The target is the bacterial addiction module toxin RelE: MKLQYRPAAISDIGKPSDYIADVLKNRSAANRLKSKILAGVSLLGDNPYMGTPLSSRYDGVPEDIRFLVISKQLVFYKVTETGIEVIRVLDGRTDYLVHLFGAEEPE

The starting binder is this nanobody, numbered sequentially rather than by an antibody scheme: EVQLVESGGGQVETGGSLRLSCQASGSVSRIAAMAWFRQRPGKEREFVATIEIKSGTATYGSSVKGRFTISRDNAKSTVYLQMNSLKPEDTAVYYCYAQDYRDESWGQGTQVTVSS

The predicted pose of the binder on its target:
């Protein structure tokens, strides 16, 4: 079983941690958030169907996208033949469907 | 906001059975899935089982598959974990978990102790 991260997902994990560390000057809280997310992704790798299909709530989304909530961050992923692919990690209180699917939004 | 209350923990001999309950209250109509996790002494929290509230689809961790059953009673906003063929390595604090489409909630935990 393999864990794969899309480049955007890696950036998603790093940005909130960098903000907490650098702007809020709280490196230990930043490290805790990153560690919780990575630990939760490790659990998904061992249990690929532990998350919830996004299509259970929203019409018109791909049926193969699942999510797990960790510390108010939604880890969006797909189950692959060899493991999981982490697509994005987005704050659940934002307009995350736009960020997840809105690659062609105007500037 | 969702509050979760676990019950049903206790002490049982190897080979025995227990049934855990988790009742949700508050904004329960938004819950997408409920689950059980456990934490053994000195170990990180591990996945036990989850159930999707609308579909009833259940998924199990490999260490409990075939021995534990998760079920739901949507009228009571409650999920259950039937634990059969218990082993000493099942000794842990069991936590109820719920997620909606934005946030998660955790219960306080209930102790399960399986004696040799």
């Amino acid at each position: 079983m393999k864990l794969q991260y899309r480049p955007a997902a890696i950036s998603d994990i790093g940005k909130p941690s960098d903000y907490i560390a650098d702007v809020l000057k709280n490196r230990s809280a930043a490290n805790r958030l990153k560690s919780k997310i990575l630990a939760g992704v490790s659990l998904l790798g061992d249990n690929p169907y532990m998350g919830t299909p996004l299509s259970s709530r929203y019409d018109g989304v791909p049926e193969d996208i699942r999510f797990l909530v960790i510390s108010k961050q939604l880890v969006f992923y797909k189950v692959t033949e060899t493991g999981i692919e982490v697509i994005r990690v987005l704050d659940g209180r934002t307009d995350y469907l736009v960020h997840l699917f809105g690659a062609e939004e105007p500037e | 906001e969702v509050q979760l209350v676990e019950s049903g923990g206790g002490q049982v001999e190897t080979g025995g059975s227990l049934r855990l309950s988790c009742q949700a209250s508050g904004s329960v109509s938004r819950i997408a899935a409920m689950a059980w996790f456990r934490q053994r002494p000195g170990k990180e929290r591990e996945f036990v089982a989850t159930i999707e509230i609308k579909s009833g689809t259940a998924t199990y961790g490999s260490s409990v598959k075939g021995r534990f059953t998760i079920s739901r009673d949507n009228a009571k906003s409650t999920v259950y974990l039937q634990m059969n063929s218990l082993k000493p390595e099942d000794t842990a604090v069991y936590y109820c978990y719920a997620q909606d489409y934005r946030d998660e909630s955790w219960g306080q935990g209930t102790q399960v102790t399986v004696s040799s």

All structures and binding outcomes here come from computational prediction, not from measurement.

The first variant carries Arg102→Ile and Glu104→Asp in the binder's CDR3, and it is predicted to bind far worse than the starting design. Originally, Arg102 rests against the target's Gly92, while Glu104 lies on target Val69 and hydrogen bonds to the backbone of Ser71 and Lys72. Isoleucine removes a charge and aspartate shortens an acid's reach, but the variant has no reliable pose to show which matters. The starting design remains the parent sequence.

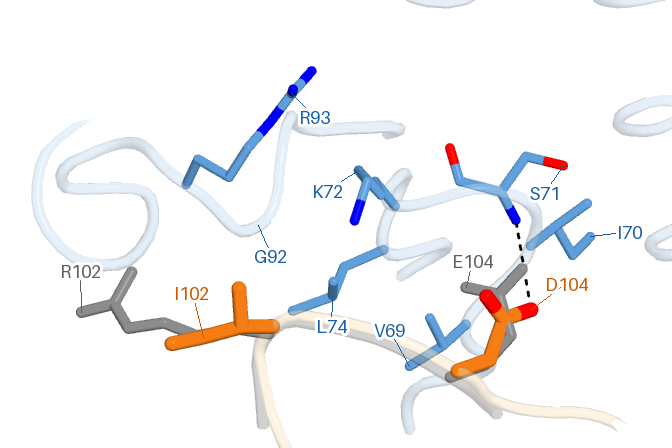
Arg102→Ile and Glu104→Asp near target Val69, Lys72 and Gly92, with old side chains in gray, new ones in orange and target residues in blue. These views use one predicted model apiece and draw its polar contacts as dashes; only those that persist from model to model count as bonds in the text.

Gln99→Glu with Arg102→Ala comes out far behind in the prediction, with no dependable placement. The binder's Gln99, in CDR3, hydrogen bonds to target Thr52 and to the backbone of the strand residues Phe67 and Val69. Glutamate has a similar shape but cannot donate a hydrogen bond, which may be costly here, although the shortening at 102 could also contribute.

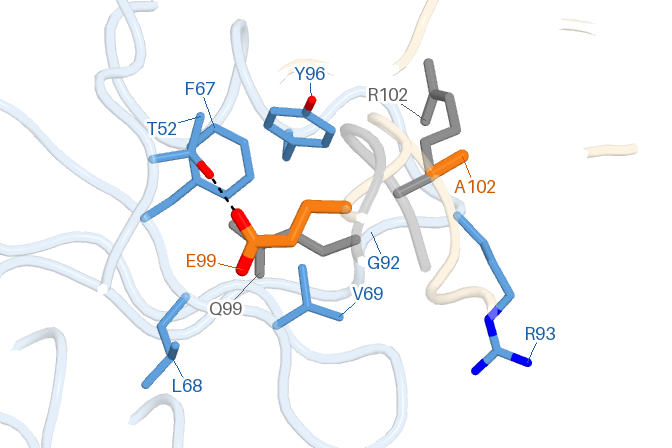
Gln99→Glu and Arg102→Ala with target Thr52, Phe67, Val69 and Gly92.

Tyr101→Phe plus Arg102→Ser is much inferior by the score. In the parent sequence, CDR3's Tyr101 lies against target Arg57 and Phe67, hydrogen bonds to Ser56, and reaches Tyr96 with a backbone hydrogen bond. Phenylalanine keeps the ring but lacks the hydroxyl, so losing the Ser56 bond is a plausible cause. The pose is too uncertain to separate that from the serine's effect.

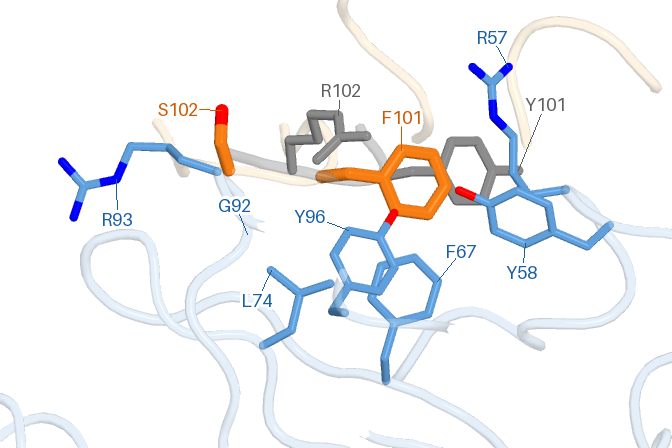
Tyr101→Phe and Arg102→Ser beside target Arg57, Phe67, Gly92 and Tyr96.

For Tyr101→Phe with Asp103→Tyr, the predicted effect is strongly negative. The binder's Asp103, also in CDR3, forms a salt bridge with Lys72 in a target loop, which a neutral tyrosine cannot reproduce. Removing that charge along with the hydroxyl at 101 may be why no clear binding mode emerges.

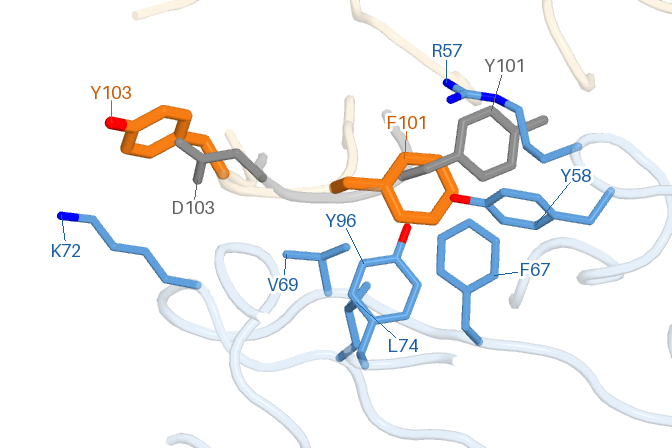
Tyr101→Phe and Asp103→Tyr with target Arg57, Phe67 and Lys72.

Thr59→Pro in CDR2, paired with Tyr101→Ile, is predicted to bind much worse. The binder's Thr59 normally sits against target Tyr49. Proline restricts the backbone and removes its amide hydrogen, while isoleucine offers neither the ring nor the hydroxyl of Tyr101. Either could explain why the nanobody cannot be placed with confidence.

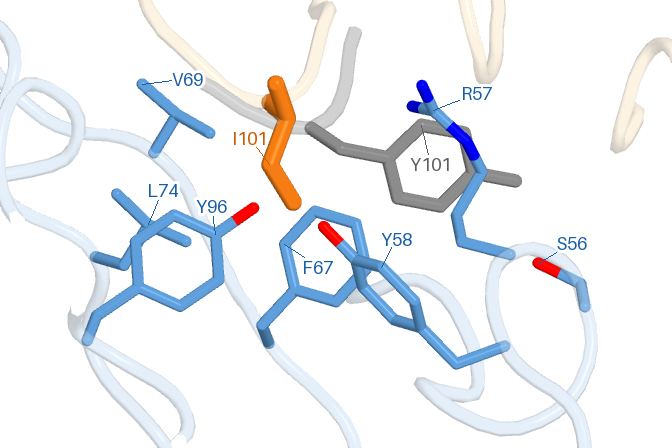
Tyr101→Ile among target Ser56, Arg57, Phe67 and Tyr96.

Asp103→Tyr and Glu104→Phe together fall far behind in the prediction. Both binder acids sit by the target's Val69 to Lys72 segment, where they supply a salt bridge and backbone hydrogen bonds. Bulky, uncharged rings probably suit those polar partners poorly, though the model offers no trustworthy pose to confirm it.

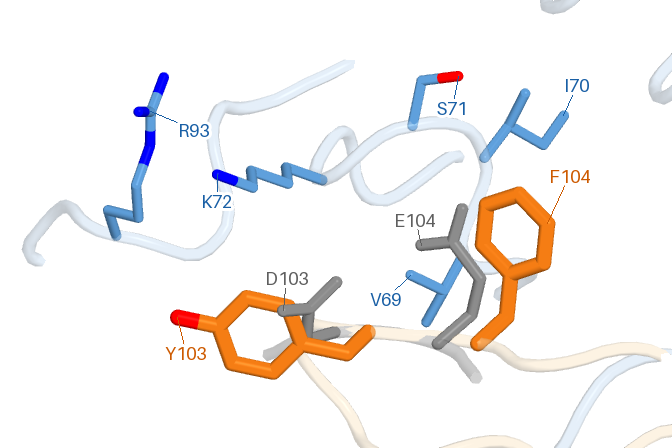
Asp103→Tyr and Glu104→Phe along target Val69, Ile70, Ser71 and Lys72.

With Tyr101→Thr and Glu104→Ile, the design is far inferior by the score, and its placement is unresolved. Threonine has a hydroxyl but is probably too short to reach target Ser56 as tyrosine does. Isoleucine could cover target Val69, yet its side chain cannot hydrogen bond to the backbone of Ser71 or Lys72.

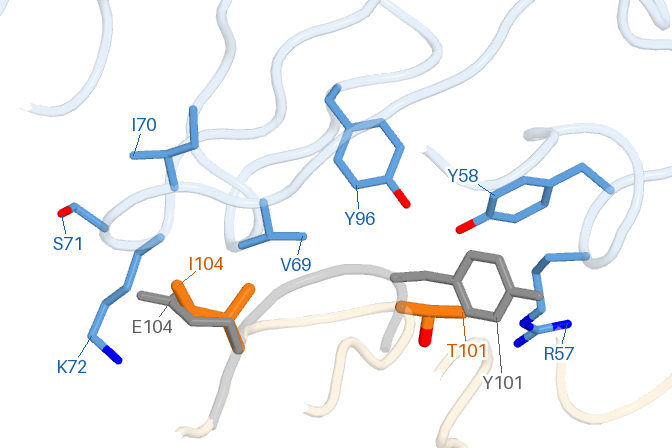
Tyr101→Thr and Glu104→Ile laid onto the parent's pose, near target Arg57, Val69, Ser71 and Tyr96.

Ala33→Ser in CDR1, together with Thr59→Tyr, is predicted to bind better. Where the binder's Ala33 only grazes target Thr52, serine forms a hydrogen bond to it with very little added bulk. Tyr59 keeps the contact with target Tyr49 and offers that ring a broader aromatic surface. Both look helpful, but their shares cannot be separated. This variant becomes the parent sequence.

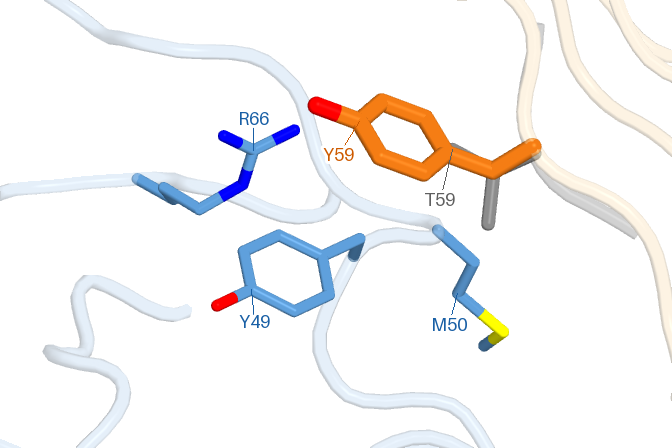
Thr59→Tyr beside target Tyr49, Met50 and Arg66.

The predicted effect of Tyr101→Val with Arg102→Gln is heavily negative. Valine still touches target Arg57 and Phe67 and leans on Tyr96, but the hydrogen bonds to Ser56 and Tyr96 are gone. In this parent, the binder's Arg102 also bonds to the backbone of target Gly92 and Thr94, whereas glutamine just brushes Gly92 and Lys72. The lost polar contacts apparently outweigh a new one between binder Gln99 and target Leu68.

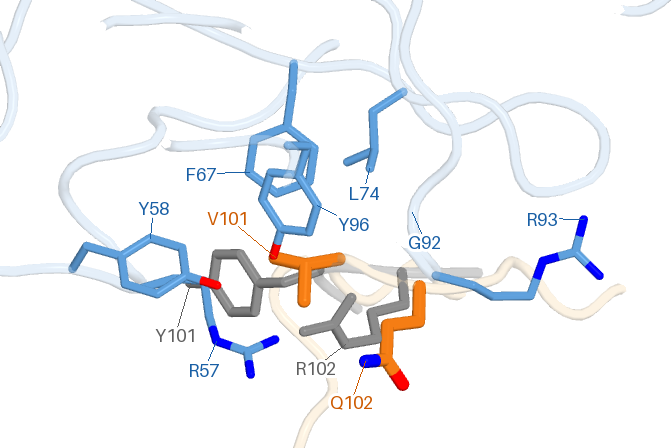
Tyr101→Val and Arg102→Gln with target Arg57, Phe67, Gly92 and Tyr96.

Tyr97→Gln and Arg102→Ile, both in CDR3, come out ahead in the prediction. Locally, the contacts do not explain this: Gln97 gives up tyrosine's hydrogen bond to the backbone of target Val69, and Ile102 rests on target Gly92 without arginine's backbone bonds. The binder also loses the salt bridge from its Glu52 to target Arg66, and its Gln99 lets go of target Phe67.

In exchange, binder Tyr59 spreads onto target Asn47 and Met50, and binder Asp103 gains a hydrogen bond to the backbone of target Lys72. The nanobody may simply settle into a better overall fit. Both mutations join the parent sequence.

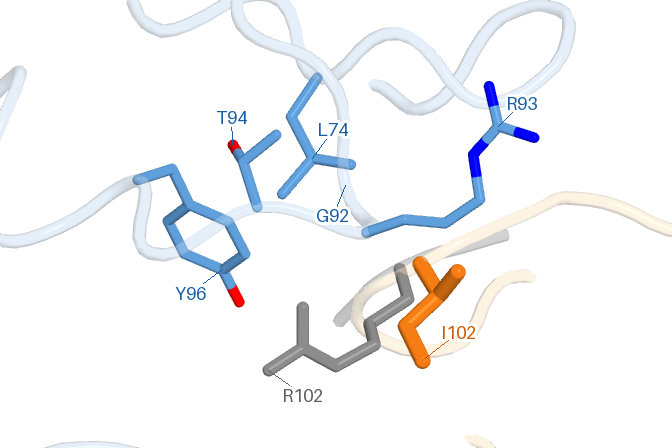
Arg102→Ile near target Gly92, Arg93, Thr94 and Tyr96.

Tyr59→Thr with Glu104→Asp is about level with the parent sequence by the score. Threonine loses target Asn47 and Met50 but stays on Tyr49 and adds a hydrogen bond to its backbone, which may compensate. Aspartate drops glutamate's contact with target Ile70 while keeping Val69 and the bond to the Ser71 backbone. Neither mutation is carried forward from this variant.

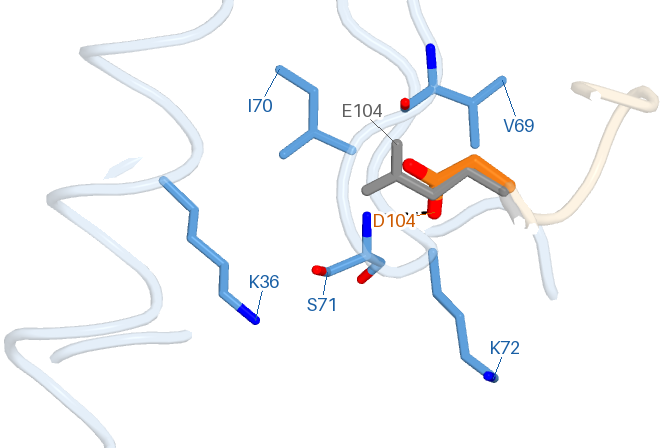
Glu104→Asp beside target Val69, Ile70, Ser71 and Lys72.

Ala32→Leu in CDR1, combined with Tyr59→Val, is predicted to bind far worse. The binder's Ala32 sits lightly by target Thr52 and Phe67, and the larger leucine meets Arg57 instead. Val59 retains only target Tyr49, without the hydrogen bond threonine can make. CDR3 suffers too: Tyr101 loses its backbone bond to target Tyr96, Asp103 its bond to the Lys72 backbone, and Glu104 its contact with Ile70. That pattern suggests a shift of the whole loop.

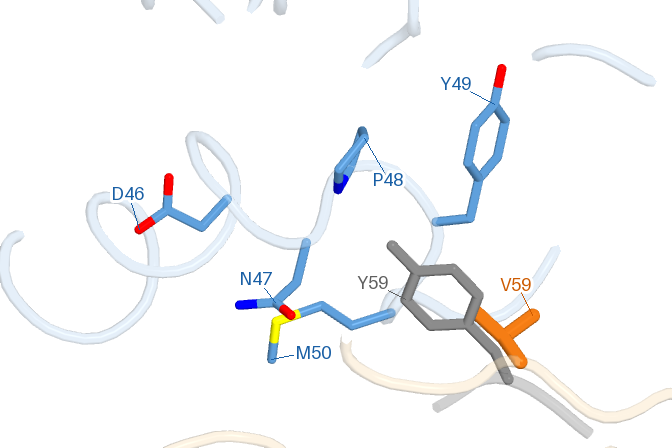
Tyr59→Val facing target Asn47, Tyr49 and Met50.

Tyr101→Trp with Glu104→Ile lands far behind in the prediction and yields no convincing pose. Tryptophan is aromatic and can donate a hydrogen bond, but its size and geometry may not suit the space by target Ser56, Arg57 and Phe67. Isoleucine also removes the acid that bonds to the target's Ser71 backbone, so the ring cannot be blamed alone.

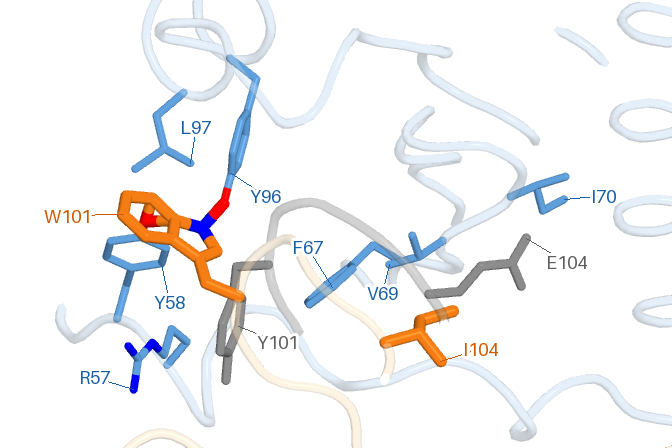
Tyr101→Trp and Glu104→Ile with target Arg57, Phe67, Val69 and Tyr96.

Gln99→Lys plus Glu104→Tyr is markedly inferior by the score, with the binding mode left unsettled. Both original binder residues lie against target Val69 and hydrogen bond to the backbone there or at Ser71. Lysine probably brings an unpartnered charge to this hydrophobic strand residue, while tyrosine replaces a flexible acid with a large ring.

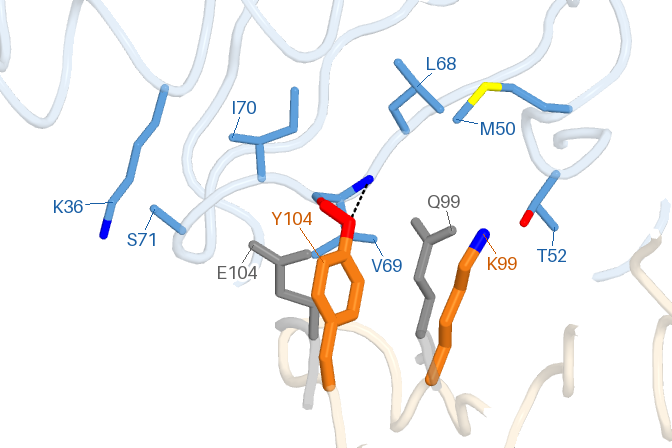
Gln99→Lys and Glu104→Tyr around target Thr52, Val69, Ile70 and Ser71.

For Arg30→Glu in CDR1 with Glu104→Asp, the predicted effect is positive. The binder's Arg30 has no lasting contact with the target, but glutamate forms a salt bridge with Arg57 on a target helix. Asp104 again keeps target Val69 and the Ser71 backbone bond while giving up Ile70. The charge reversal is the likelier source of the gain, though it is not tested alone.

Both mutations enter the parent sequence. It now contains Ile102 and Asp104, the pair that fares so poorly in the starting design, so their effect appears to depend on the surrounding sequence.

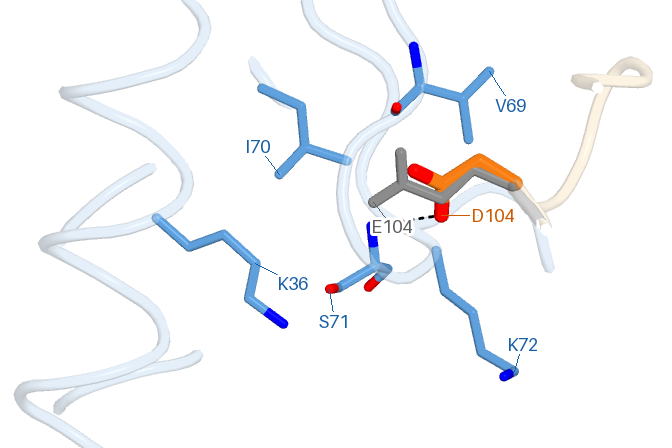
Glu104→Asp alongside target Val69, Ile70, Ser71 and Lys72.

Ser33→Asn with Asp103→Phe is predicted to bind much worse. Asparagine preserves the hydrogen bond to target Thr52 and presses more closely against it. Phenylalanine lies against target Lys72 and Arg93 but forfeits both the salt bridge and the backbone hydrogen bond to Lys72. Losing the acid beside these basic residues is the more obvious explanation, although crowding at 33 remains possible.

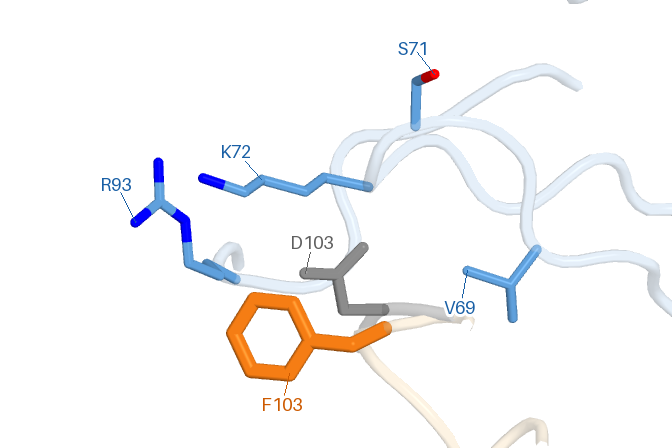
Asp103→Phe near target Ser71, Lys72 and Arg93.

Asp100→Ser and Tyr101→Lys, neighbors in CDR3, come out far behind in the prediction. Binder position 100 only skims the target with either residue. Lys101 retains just target Arg57, placing like charges together, and loses Ser56, Phe67 and Tyr96. The binder's Glu30 also loses its salt bridge to Arg57, and its Gln99 stops bonding to target Thr52. A new contact between binder Asp104 and target Ile70 seems small compensation.

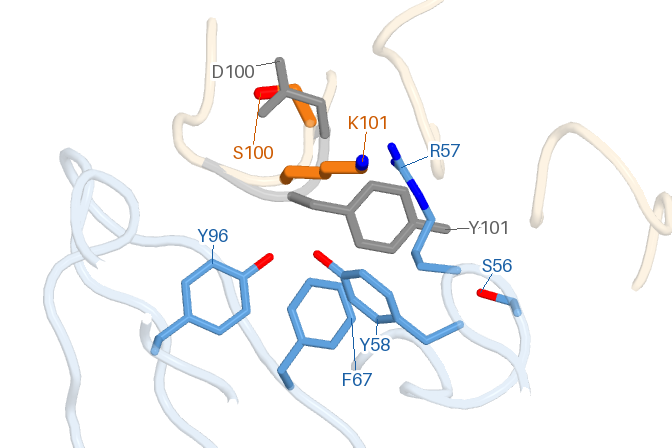
Asp100→Ser and Tyr101→Lys with target Ser56, Arg57, Phe67 and Tyr96.

Tyr59→Thr with Tyr101→Gly is inferior by the score, though less severely than the other variants that alter Tyr101. Thr59 touches only target Tyr49, this time without a hydrogen bond. Glycine gives up the side-chain contacts with target Ser56, Arg57 and Phe67 but preserves the backbone bond to Tyr96. Valine and lysine both lose that bond, so keeping it may soften the penalty.

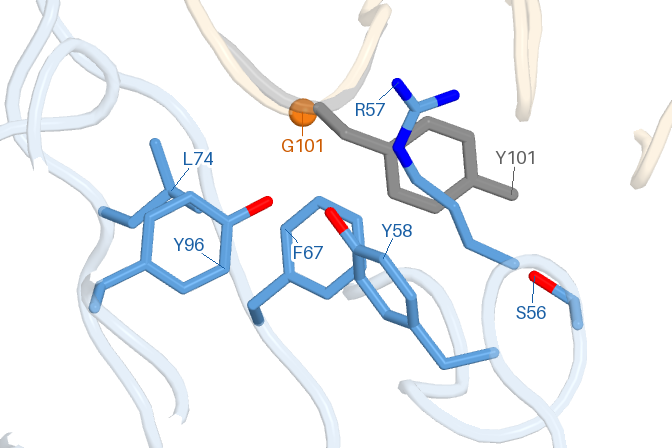
Tyr101→Gly beside target Ser56, Arg57, Phe67 and Tyr96.

The predicted effect of Tyr59→Ile with Asp100→Leu is strongly negative, and no credible pose remains. Isoleucine removes the ring that spans target Asn47, Tyr49 and Met50. The binder's Asp100 has only glancing contact with target Phe67 and Val69, so the contacts say little about the leucine, which might disturb the shape of CDR3.

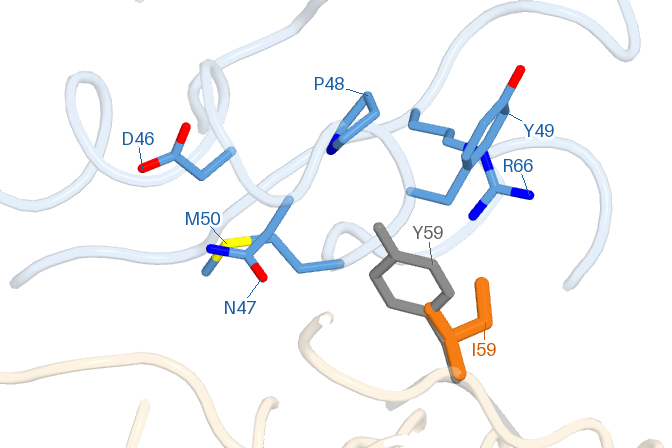
Tyr59→Ile facing target Asn47, Tyr49 and Met50.

The best design overall carries Arg30→Glu, Ala33→Ser, Thr59→Tyr, Tyr97→Gln, Arg102→Ile and Glu104→Asp. It has a confidently modelled interface and is predicted to bind far better than the starting nanobody.

Its sequence is: EVQLVESGGGQVETGGSLRLSCQASGSVSEIASMAWFRQRPGKEREFVATIEIKSGTAYYGSSVKGRFTISRDNAKSTVYLQMNSLKPEDTAVYYCQAQDYIDDSWGQGTQVTVSS

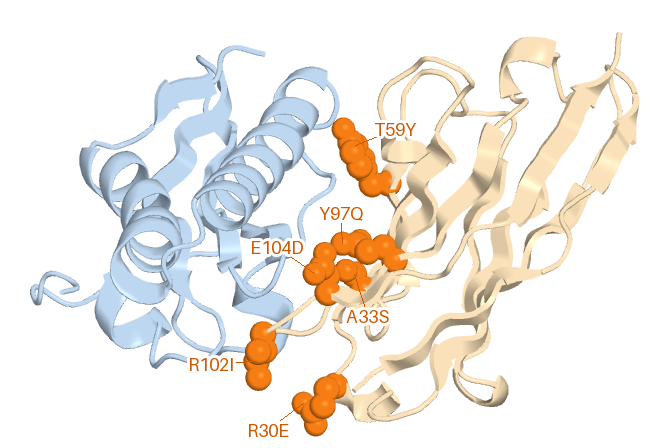
The whole final complex, with the target in pale blue, the binder in pale orange and the side chains that differ from the start as orange spheres.

Against RelE, the predictions favor a CDR3 that combines packing with well-placed polar groups. That means tyrosine at binder position 101 for target Ser56, Arg57, Phe67 and Tyr96, and glutamine at 99 for target Thr52 and Val69. It also means aspartate at 103 for target Lys72, and either acid at 104 for the target's Ser71 backbone. Binder position 102 can be isoleucine against target Gly92, at least alongside Gln97 in the improved background.

Outside CDR3, the favored binder has an acid at 30 for target Arg57, a small hydrogen-bonding residue at 33 for target Thr52, and tyrosine at 59 across target Asn47, Tyr49 and Met50, with threonine tolerated in one pairing. The binder's framework Phe37 and Phe47 and its CDR2 Thr50 also cover target Met50, and its Glu52 rests on target Pro53, though none of these is varied.

The predictions disfavor replacing the binder's Tyr101, putting a charge at 99, or exchanging the acids at 103 and 104 for aromatic or hydrophobic residues. Variants with leucine at 32 or 100, or with proline, valine or isoleucine at 59, also fare poorly. Every variant changes a pair of residues, so each single-position preference is an inference.